The target is the Arm DNA-binding domain-containing protein from Sutterella, which may be one domain of a longer protein.

Target sequence: MSKNLSTRKIAALRPREKRYTVTDSHGLTLRVYPSGVKSWCLRISYGGRVTDLSLGRWPEVSLMQARQLARRNRQAPEGVDRRRHPLHPCR

The starting binder is a minibinder of 93 residues: SDLMYTLKVYMKTLQKLLSGDDAKKAKKFAKKATSATSKKSLINALKKARKFLRAFKKKLKKKKKKSPREDEQIESADDLEAIIDLIIEAASQ

In silico complex, binder last:
């Protein structure tokens, strides 16, 4: 699958009047809020249910780190490694 | 303004991946950039940091086989260079 984001592109994203999202790959998205906050979100499907999980904020969580977290969370079924990365719904 | 905060975060990320002389050099360049008091001194400090990053990546890319950690170092250095470029571009307008 193709990866759409780069650190240069993320840094250049400007806030808009409404929250918007930019997709990277494999369910990983970046949400850009009117305040300028940029938050990582991962869409996970478990047993036919879909959950959007927060992976933290850019730049504290880098693009590289967000991709690593996304891979880890896609491979680890519900609750397997929660202690490292608490799961929070995206809002 | 947010670019300078982003720069500090990415410099710290790279410093955590480095050791020895490379870590000392990265810390030195980060200190110069964050303590700059004018646009000219900031741009000069960032250009020196960029030169270090390019030389560091060149050294690693000469290796026939790189460890996962060395791949992370190259990727982190690429990201930091991209932020540096954006700051230099913004400061030059």
């Amino acid at each position: 699958m193709s990866k759409n984001l780069s650190t240069r592109k993320i840094a250049a994203l400007r806030p808009r009047e409404k929250r918007y999202t930019v997709t990277d790959s494999h369910g990983l998205t970046l949400r850009v809020y009117p305040s300028g906050v940029k938050s990582w979100c991962l869409r996970i499907s478990y047993g036919g249910r879909v959950t959007d999980l927060s992976l933290g904020r850019w730049p504290e969580v880098s693009l590289m780190q967000a991709r690593q977290l996304a891979r880890r969370n896609r491979q680890a079924p519900e609750g397997v490694d929660r202690r490292r990365h608490p799961l929070h719904p995206c809002r | 303004s947010d670019l300078m905060y982003t720069l500090k975060v990415y410099m710290k990320t790279l410093q955590k991946l480095l050791s020895g002389d490379d870590a000392k050099k990265a810390k030195k360049f980060a200190k110069k950039a964050t303590s700059a008091t004018s646009k000219k001194s900031l741009i000069n400090a960032l250009k020196k940091a960029r030169k270090f990053l390019r030389a560091f990546k060149k050294k690693l890319k000469k290796k026939k086989k790189k460890s996962p950690r060395e791949d992370e170092q190259i990727e982190s250095a690429d990201d930091l260079e991209a932020i540096i470029d954006l700051i230099i571009e913004a400061a030059s307008q």

The structures described here are models, and the effect of each substitution is likewise computed from the modelled interface, not measured in an experiment.

Trial 1 makes a single substitution in helix 1 of the binder, Y10->L, and the variant ranks worse than the parent. In the parent, Y10 lies against T7, W58, P59 and S62 of the target and forms a hydrogen bond to W58. The model of the variant is too uncertain for the contacts of L10 to be read. Leucine is nonpolar, but it has no aromatic ring, and the loss of that broad surface beside W58 and P59 probably accounts for the result. The parent is kept.

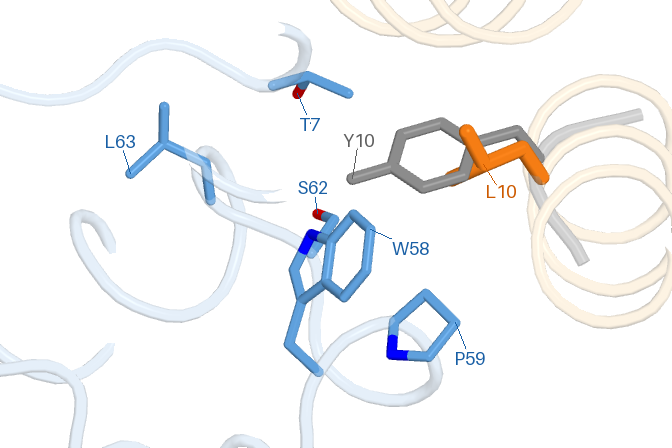
Close-up of Y10->L, with the old side chain in gray, the new one in orange and the target residues T7, W58, P59, S62 and L63 in blue. Dashes in these pictures mark polar contacts in a single prediction; a bond that most other predictions lack is treated as absent in the text.

Trial 2 combines Y10->A in helix 1 with D79->N in helix 4. The pair is inferior by the score, and by a large margin. Y10 has the contacts already described, while D79 packs against the target's T7 and hydrogen-bonds to it. Alanine removes nearly the whole tyrosine side chain; asparagine keeps roughly the size of aspartate but gives up its negative charge. No reliable contacts can be assigned to either new residue. The loss of the large aromatic side chain is a likely contributor, though the trial cannot divide the effect between the two positions. The parent stays in place.

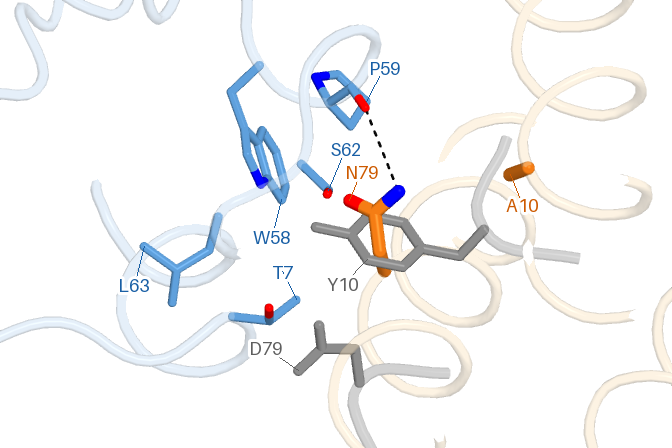
Close-up of Y10->A and D79->N, with the target residues T7, W58, P59, S62 and L63.

Trial 3 introduces E72->A and A82->M, both in helix 4, and a loss in binding is predicted. E72 packs against M64 of the target and hydrogen-bonds to Q68, whereas A82 makes only slight contact with the target's R8. Alanine at 72 has no polar group in its side chain with which to replace the bond to Q68, which may explain part of the loss. Methionine at 82 is much bulkier than the alanine it replaces, and its share is unknown, since the variant's interface is not modelled clearly. The substitutions are dropped.

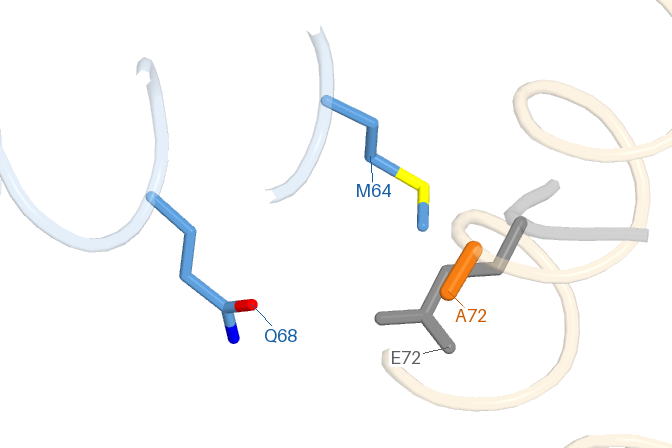
Close-up of E72->A, with the target residues M64 and Q68.

Trial 4 returns to position 79 with D79->L alone, and this variant ranks far worse than the parent. The aspartate packs on T7 of the target and holds a hydrogen bond to it. Leucine is larger, uncharged and nonpolar, and its contacts cannot be read with confidence. A plausible reading is that a bulky nonpolar side chain is poorly suited to the place beside T7, whose own side chain is polar. The parent remains as it was.

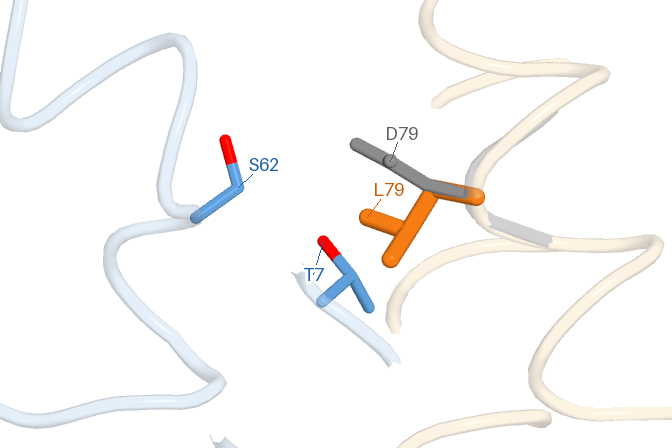
Close-up of D79->L, the variant laid onto the earlier design's pose, with the target residues T7 and S62.

In trial 5, T6->L is joined to Y10->A, both in helix 1. The double variant is expected to be a weaker binder than the parent. T6 packs against the target's W58 and P59, the same two residues that Y10 covers from further along the helix. Leucine at 6 offers more nonpolar surface than threonine, but alanine at 10 offers far less than tyrosine. Any benefit from the first substitution is evidently not enough to offset the cost of the pair, although the uncertain model does not show how L6 sits. Neither is carried forward.

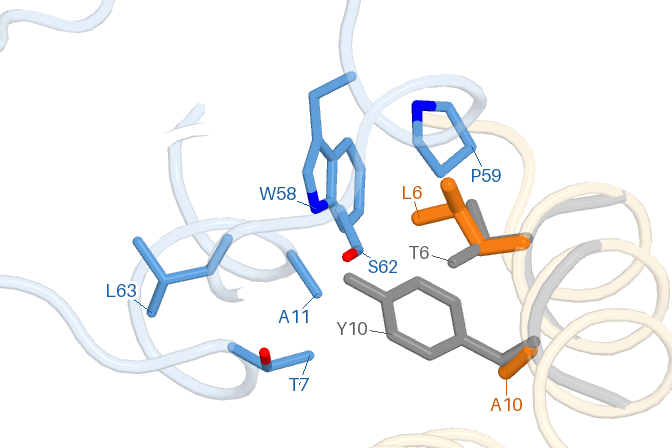
Close-up of Y10->A and T6->L, the variant laid onto the earlier design's pose, with the target residues T7, A11, W58, P59, S62 and L63.

Trial 6 tests L3->I, near the start of helix 1. It ranks worse. L3 makes only a slight contact with A11 of the target, so there is little at the interface to lose. Isoleucine has the same atoms as leucine in a different branching pattern, and neither size nor polarity distinguishes the two. The contacts therefore do not explain the outcome, and the variant's own contacts are unresolved. The parent is unchanged.

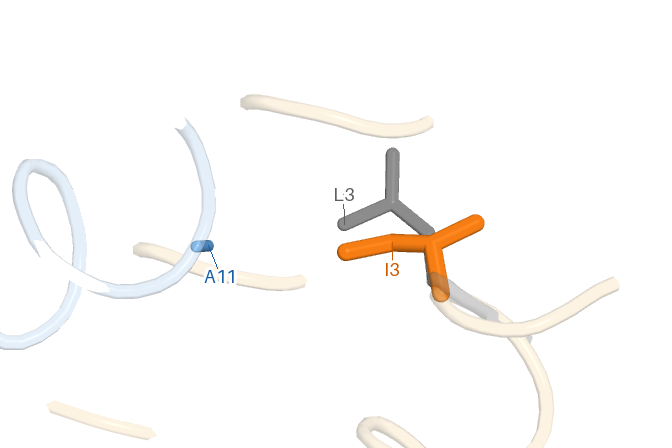
Close-up of L3->I, with the target residue A11.

Trial 7 places Y5->R in helix 1 and L86->E in helix 4, and a predicted loss follows. Y5 packs on P59 and E60 of the target and hydrogen-bonds to E60; L86 packs on the target's R8. Each new residue carries a charge opposite to that of a target residue nearby, arginine facing E60 and glutamate facing R8, so a simple count of charges would favor both. The variant nevertheless falls behind, perhaps because both substitutions give up nonpolar surface. Its contacts are not clear enough to test that idea, or to separate the two positions. The parent is retained.

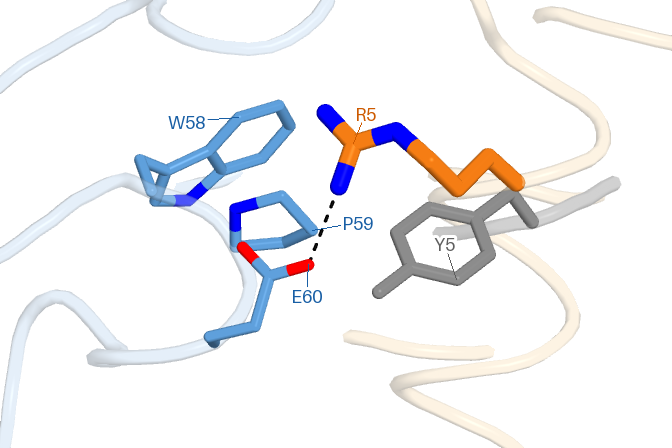
Close-up of Y5->R, with the target residues W58, P59 and E60.

Trial 8 pairs L3->F in helix 1 with E75->L in helix 4; the result is inferior by the score. L3 has its slight contact with A11, and E75 packs on M64 of the target. Leucine at 75 might be expected to suit M64, since both side chains are nonpolar, and phenylalanine at 3 enlarges a side chain at the margin of the interface. Neither expectation is borne out in the ranking of the pair, and without a dependable view of the new contacts the cause stays open. The parent is kept.

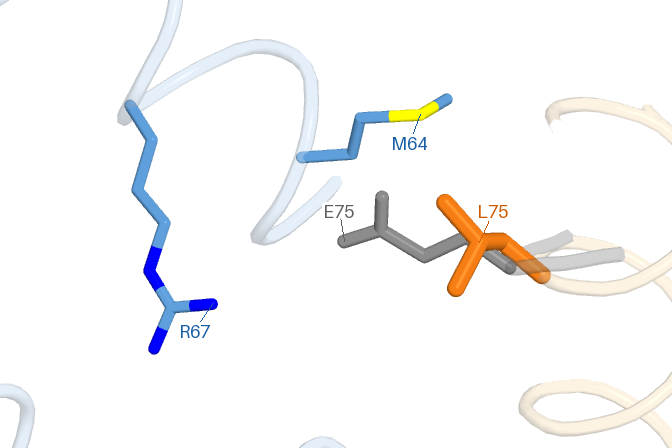
Close-up of E75->L, with the target residues M64 and R67.

Trial 9 consists of A90->E, close to the end of helix 4, and the variant ranks better than the parent. Neither the alanine nor the glutamate has a lasting contact with the target. The substitution adds a negative charge to the binder, and the target is rich in arginine and lysine, so a general attraction over a distance is possible. The modelled contacts themselves offer no explanation. The variant becomes the new parent, and E90 is present in every design from here on.

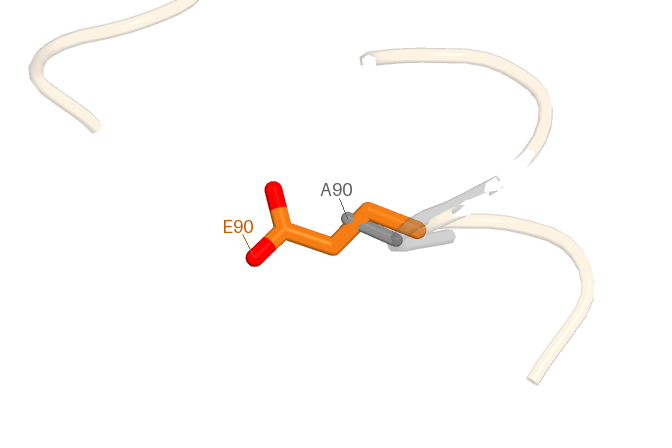
Close-up of A90->E, where no target residue is close enough to be drawn.

Trial 10 changes two neighboring parts of helix 4, with L86->A and E89->P, and is predicted to bind less well than the new parent. L86 packs on the target's R8, and E89 forms a salt bridge with the same arginine. Both contacts disappear. The binder partly compensates, as A82 comes to pack on R8 and D85 forms a salt bridge with it, but the score still falls. Proline fits poorly within a helix, which may add to the cost of the lost contacts. The parent with E90 stands.

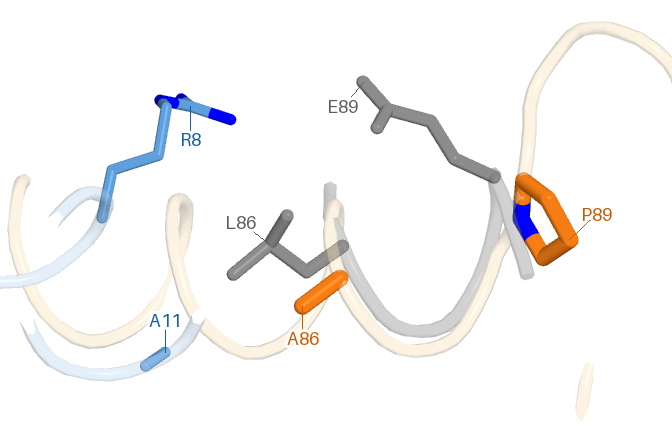
Close-up of L86->A and E89->P, with the target residues R8 and A11.

Trial 11 combines Y10->L in helix 1 with E89->Q in helix 4, and it too ranks worse. Here the new contacts can be read. L10 keeps only a slight touch on T7 of the target, having lost W58, P59 and S62, and Q89, which has no charge, no longer reaches R8. D85 again supplies a salt bridge to R8. As the charge pairing with R8 is replaced, the loss more likely lies with position 10, where leucine also ranked worse by itself in trial 1. The parent is not replaced.

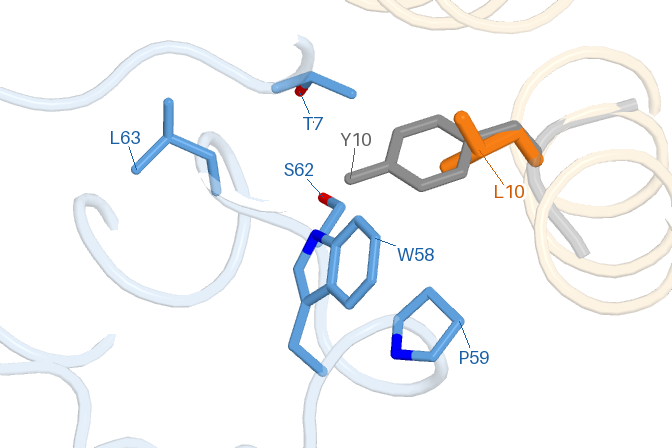
Close-up of Y10->L, with the target residues T7, W58, P59, S62 and L63.

Trial 12 joins T13->K in helix 1 to E72->Y in helix 4. The predicted gain is large. T13 makes only slight contact with Q65 of the target, whereas the side chain of K13 hydrogen-bonds to the backbone of E60 and to Q65, and also packs on S62. Y72 keeps both contacts of the glutamate it replaces, packing on M64 and hydrogen-bonding to Q68. A82, itself unchanged, now packs on R8. The longer, charged lysine plausibly helps by reaching polar partners that threonine cannot, but the two substitutions are not tested apart, so the gain belongs to the pair. Both are carried forward.

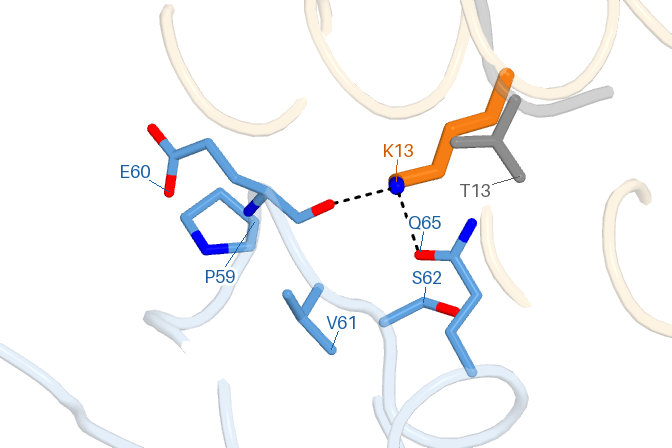
Close-up of T13->K, with the target residues P59, E60, V61, S62 and Q65.

Trial 13 adds S1->Y, in the loop before helix 1, and Y10->F. The score is essentially level with that of the parent. Y1 makes slight contact with A11, L13, R14 and K38 of the target, where S1 had no steady contact. F10 still packs on T7, W58 and P59 but loses S62 and the hydrogen bond to W58. Elsewhere, K13 exchanges its packing on S62 for packing on E60, and A82 moves off R8. Phenylalanine preserves the aromatic ring, which may be why so little changes, although a small contribution from Y1 could be hiding a small cost at 10. The parent is kept.

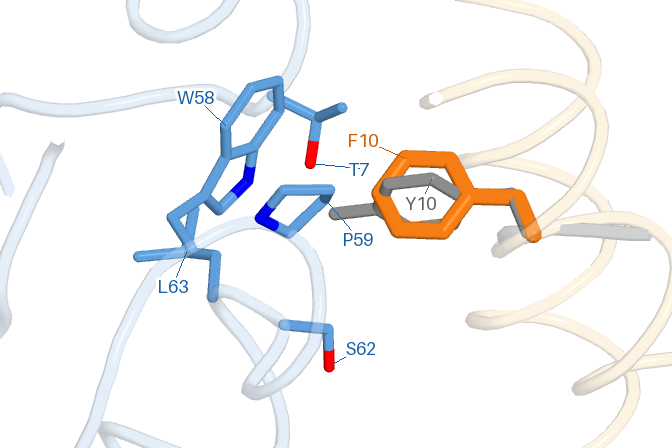
Close-up of Y10->F, with the target residues T7, W58, P59, S62 and L63.

Trial 14 makes Y10->A alone, and the variant ranks far worse. Only the packing on P59 survives at this position. The binder also shifts on the target: Y5 loses its packing on P59 and E60 and its hydrogen bond to E60. In the new pose Y72 packs on Q65, E75 hydrogen-bonds to S62 and A82 packs on T7, yet these gains do not make up the difference. Alanine is probably too small to fill the space the tyrosine occupied, and helix 1 loses its hold beyond position 10 itself. The substitution is rejected.

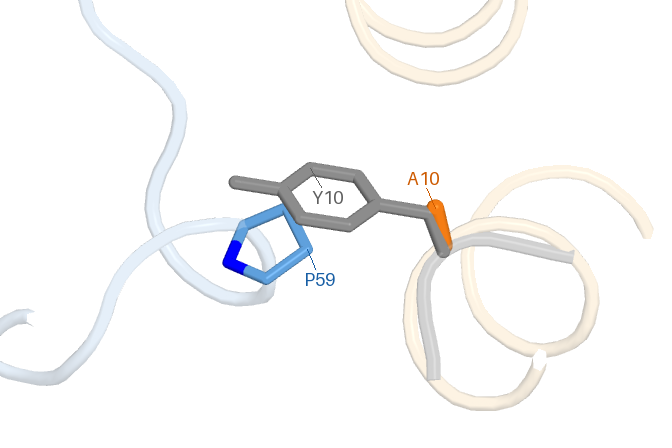
Close-up of Y10->A, the old binder laid onto the new pose, with the target residue P59.

Trial 15 repeats Y10->A and adds E75->D in helix 4. This pair is also expected to be a weaker binder than the parent. A10 has only a slight contact with P59, the pose shifts, and Y5 again loses P59 and E60. D75 still packs on the target's M64 and now hydrogen-bonds to S62, while K13 hydrogen-bonds to the backbone of P59 and packs on E60, and I83 packs on W58. The likeliest cause is once more the missing aromatic side chain, for which the new polar contacts do not compensate. The parent continues unchanged.

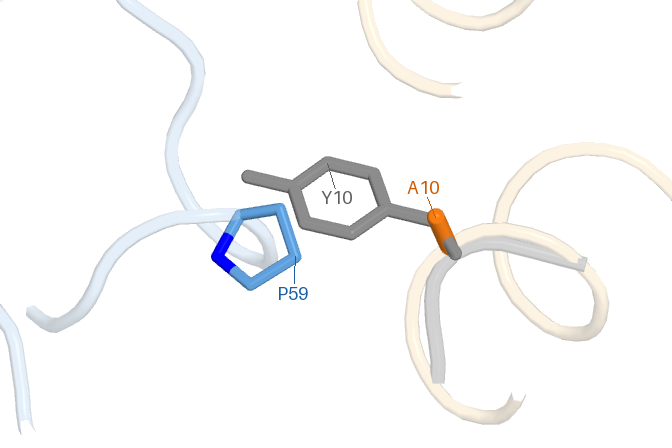
Close-up of Y10->A, the old binder laid onto the new pose, with the target residue P59.

Trial 16 substitutes K16->R in helix 1, and its rank is about the same as the parent's. Neither side chain has a steady contact with the target. Both are long and positively charged, so a near-neutral result is what their similarity would suggest. With nothing gained, the lysine stays.

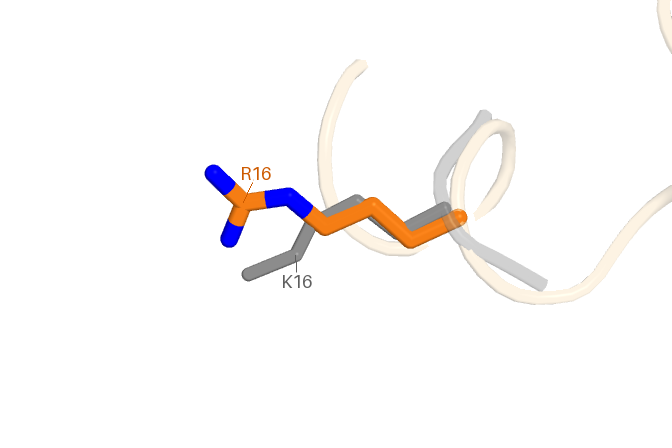
Close-up of K16->R, where no target residue is close enough to be drawn.

Trial 17 sets T6->D in helix 1 beside E75->D in helix 4, and a large loss is predicted. T6 packs on W58 and P59 of the target, and E75 on M64. Aspartate at 6 brings a negative charge to a largely nonpolar surface, which is a reasonable explanation for much of the loss. Aspartate at 75 is shorter than glutamate but keeps its charge. The model does not resolve the contacts of either, and the effects are not separated. The parent is retained.

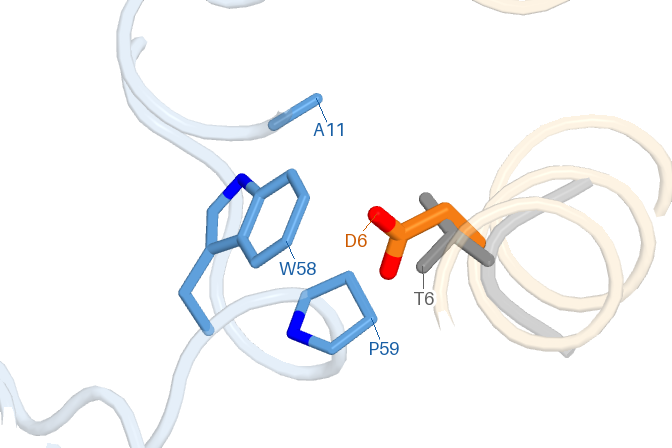
Close-up of T6->D, the variant laid onto the earlier design's pose, with the target residues A11, W58 and P59.

Trial 18 makes D79->A alone, with no meaningful change in rank. A79 still packs on T7 of the target, but the hydrogen bond to T7 is gone. That bond therefore seems to contribute little to the prediction, and its absence alone is unlikely to explain the large loss with leucine in trial 4. The aspartate remains in the parent.

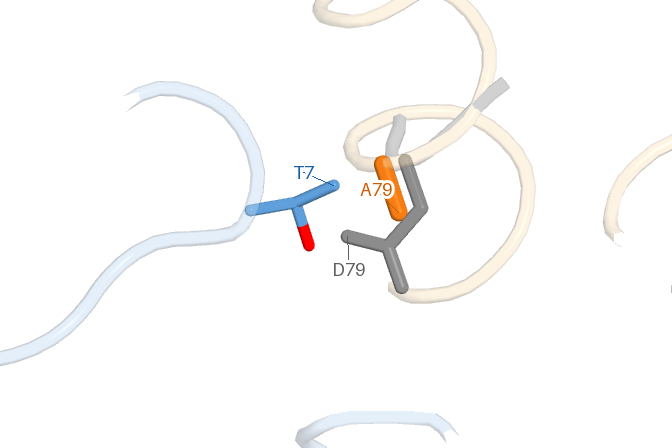
Close-up of D79->A, with the target residue T7.

The best design overall is thus the parent established in trial 12. It differs from the starting binder by A90->E, T13->K and E72->Y, and it ranks far better than that binder. Its sequence is: SDLMYTLKVYMKKLQKLLSGDDAKKAKKFAKKATSATSKKSLINALKKARKFLRAFKKKLKKKKKKSPREDYQIESADDLEAIIDLIIEEASQ

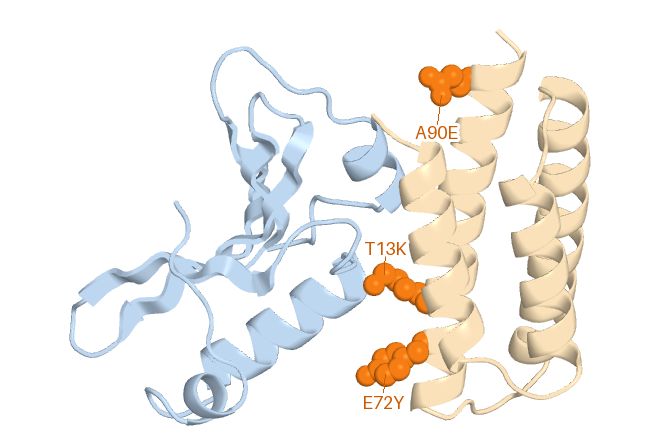
The whole final complex, with the target in pale blue, the binder in pale orange and the side chains that differ from the start as orange spheres.

Taken together, the predictions favor a binder that covers the target's loop from W58 to S62 with one helix and reaches T7, R8, M64 and Q68 with another. Position 10 matters most clearly. It needs a large aromatic side chain: leucine and alanine rank worse wherever they appear, while phenylalanine, tested alongside S1->Y, holds level. Next to it, Y5 and T6 cover P59 with W58 or E60. Arginine at 5 and aspartate or leucine at 6 all belong to losing pairs, so the advice to keep the original residues there is sensible but not proven. V9 also packs on P59 and is never varied.

At position 13, a long, positively charged side chain that can hydrogen-bond near E60 and Q65 is favored, and at 72 a side chain that both packs on M64 and bonds to Q68. The support for these two comes from one joint trial, with the weaker showing of alanine at 72 also seen only in a pair. Position 79 tolerates a small side chain but not leucine. Near R8, the predictions favor keeping the nonpolar L86 and the negative E89, though every change there was made in company. Glutamate at 90 helps for reasons the contacts do not show. What to avoid, above all, is shrinking the aromatic residue at position 10, since new polar contacts elsewhere do not make good its loss.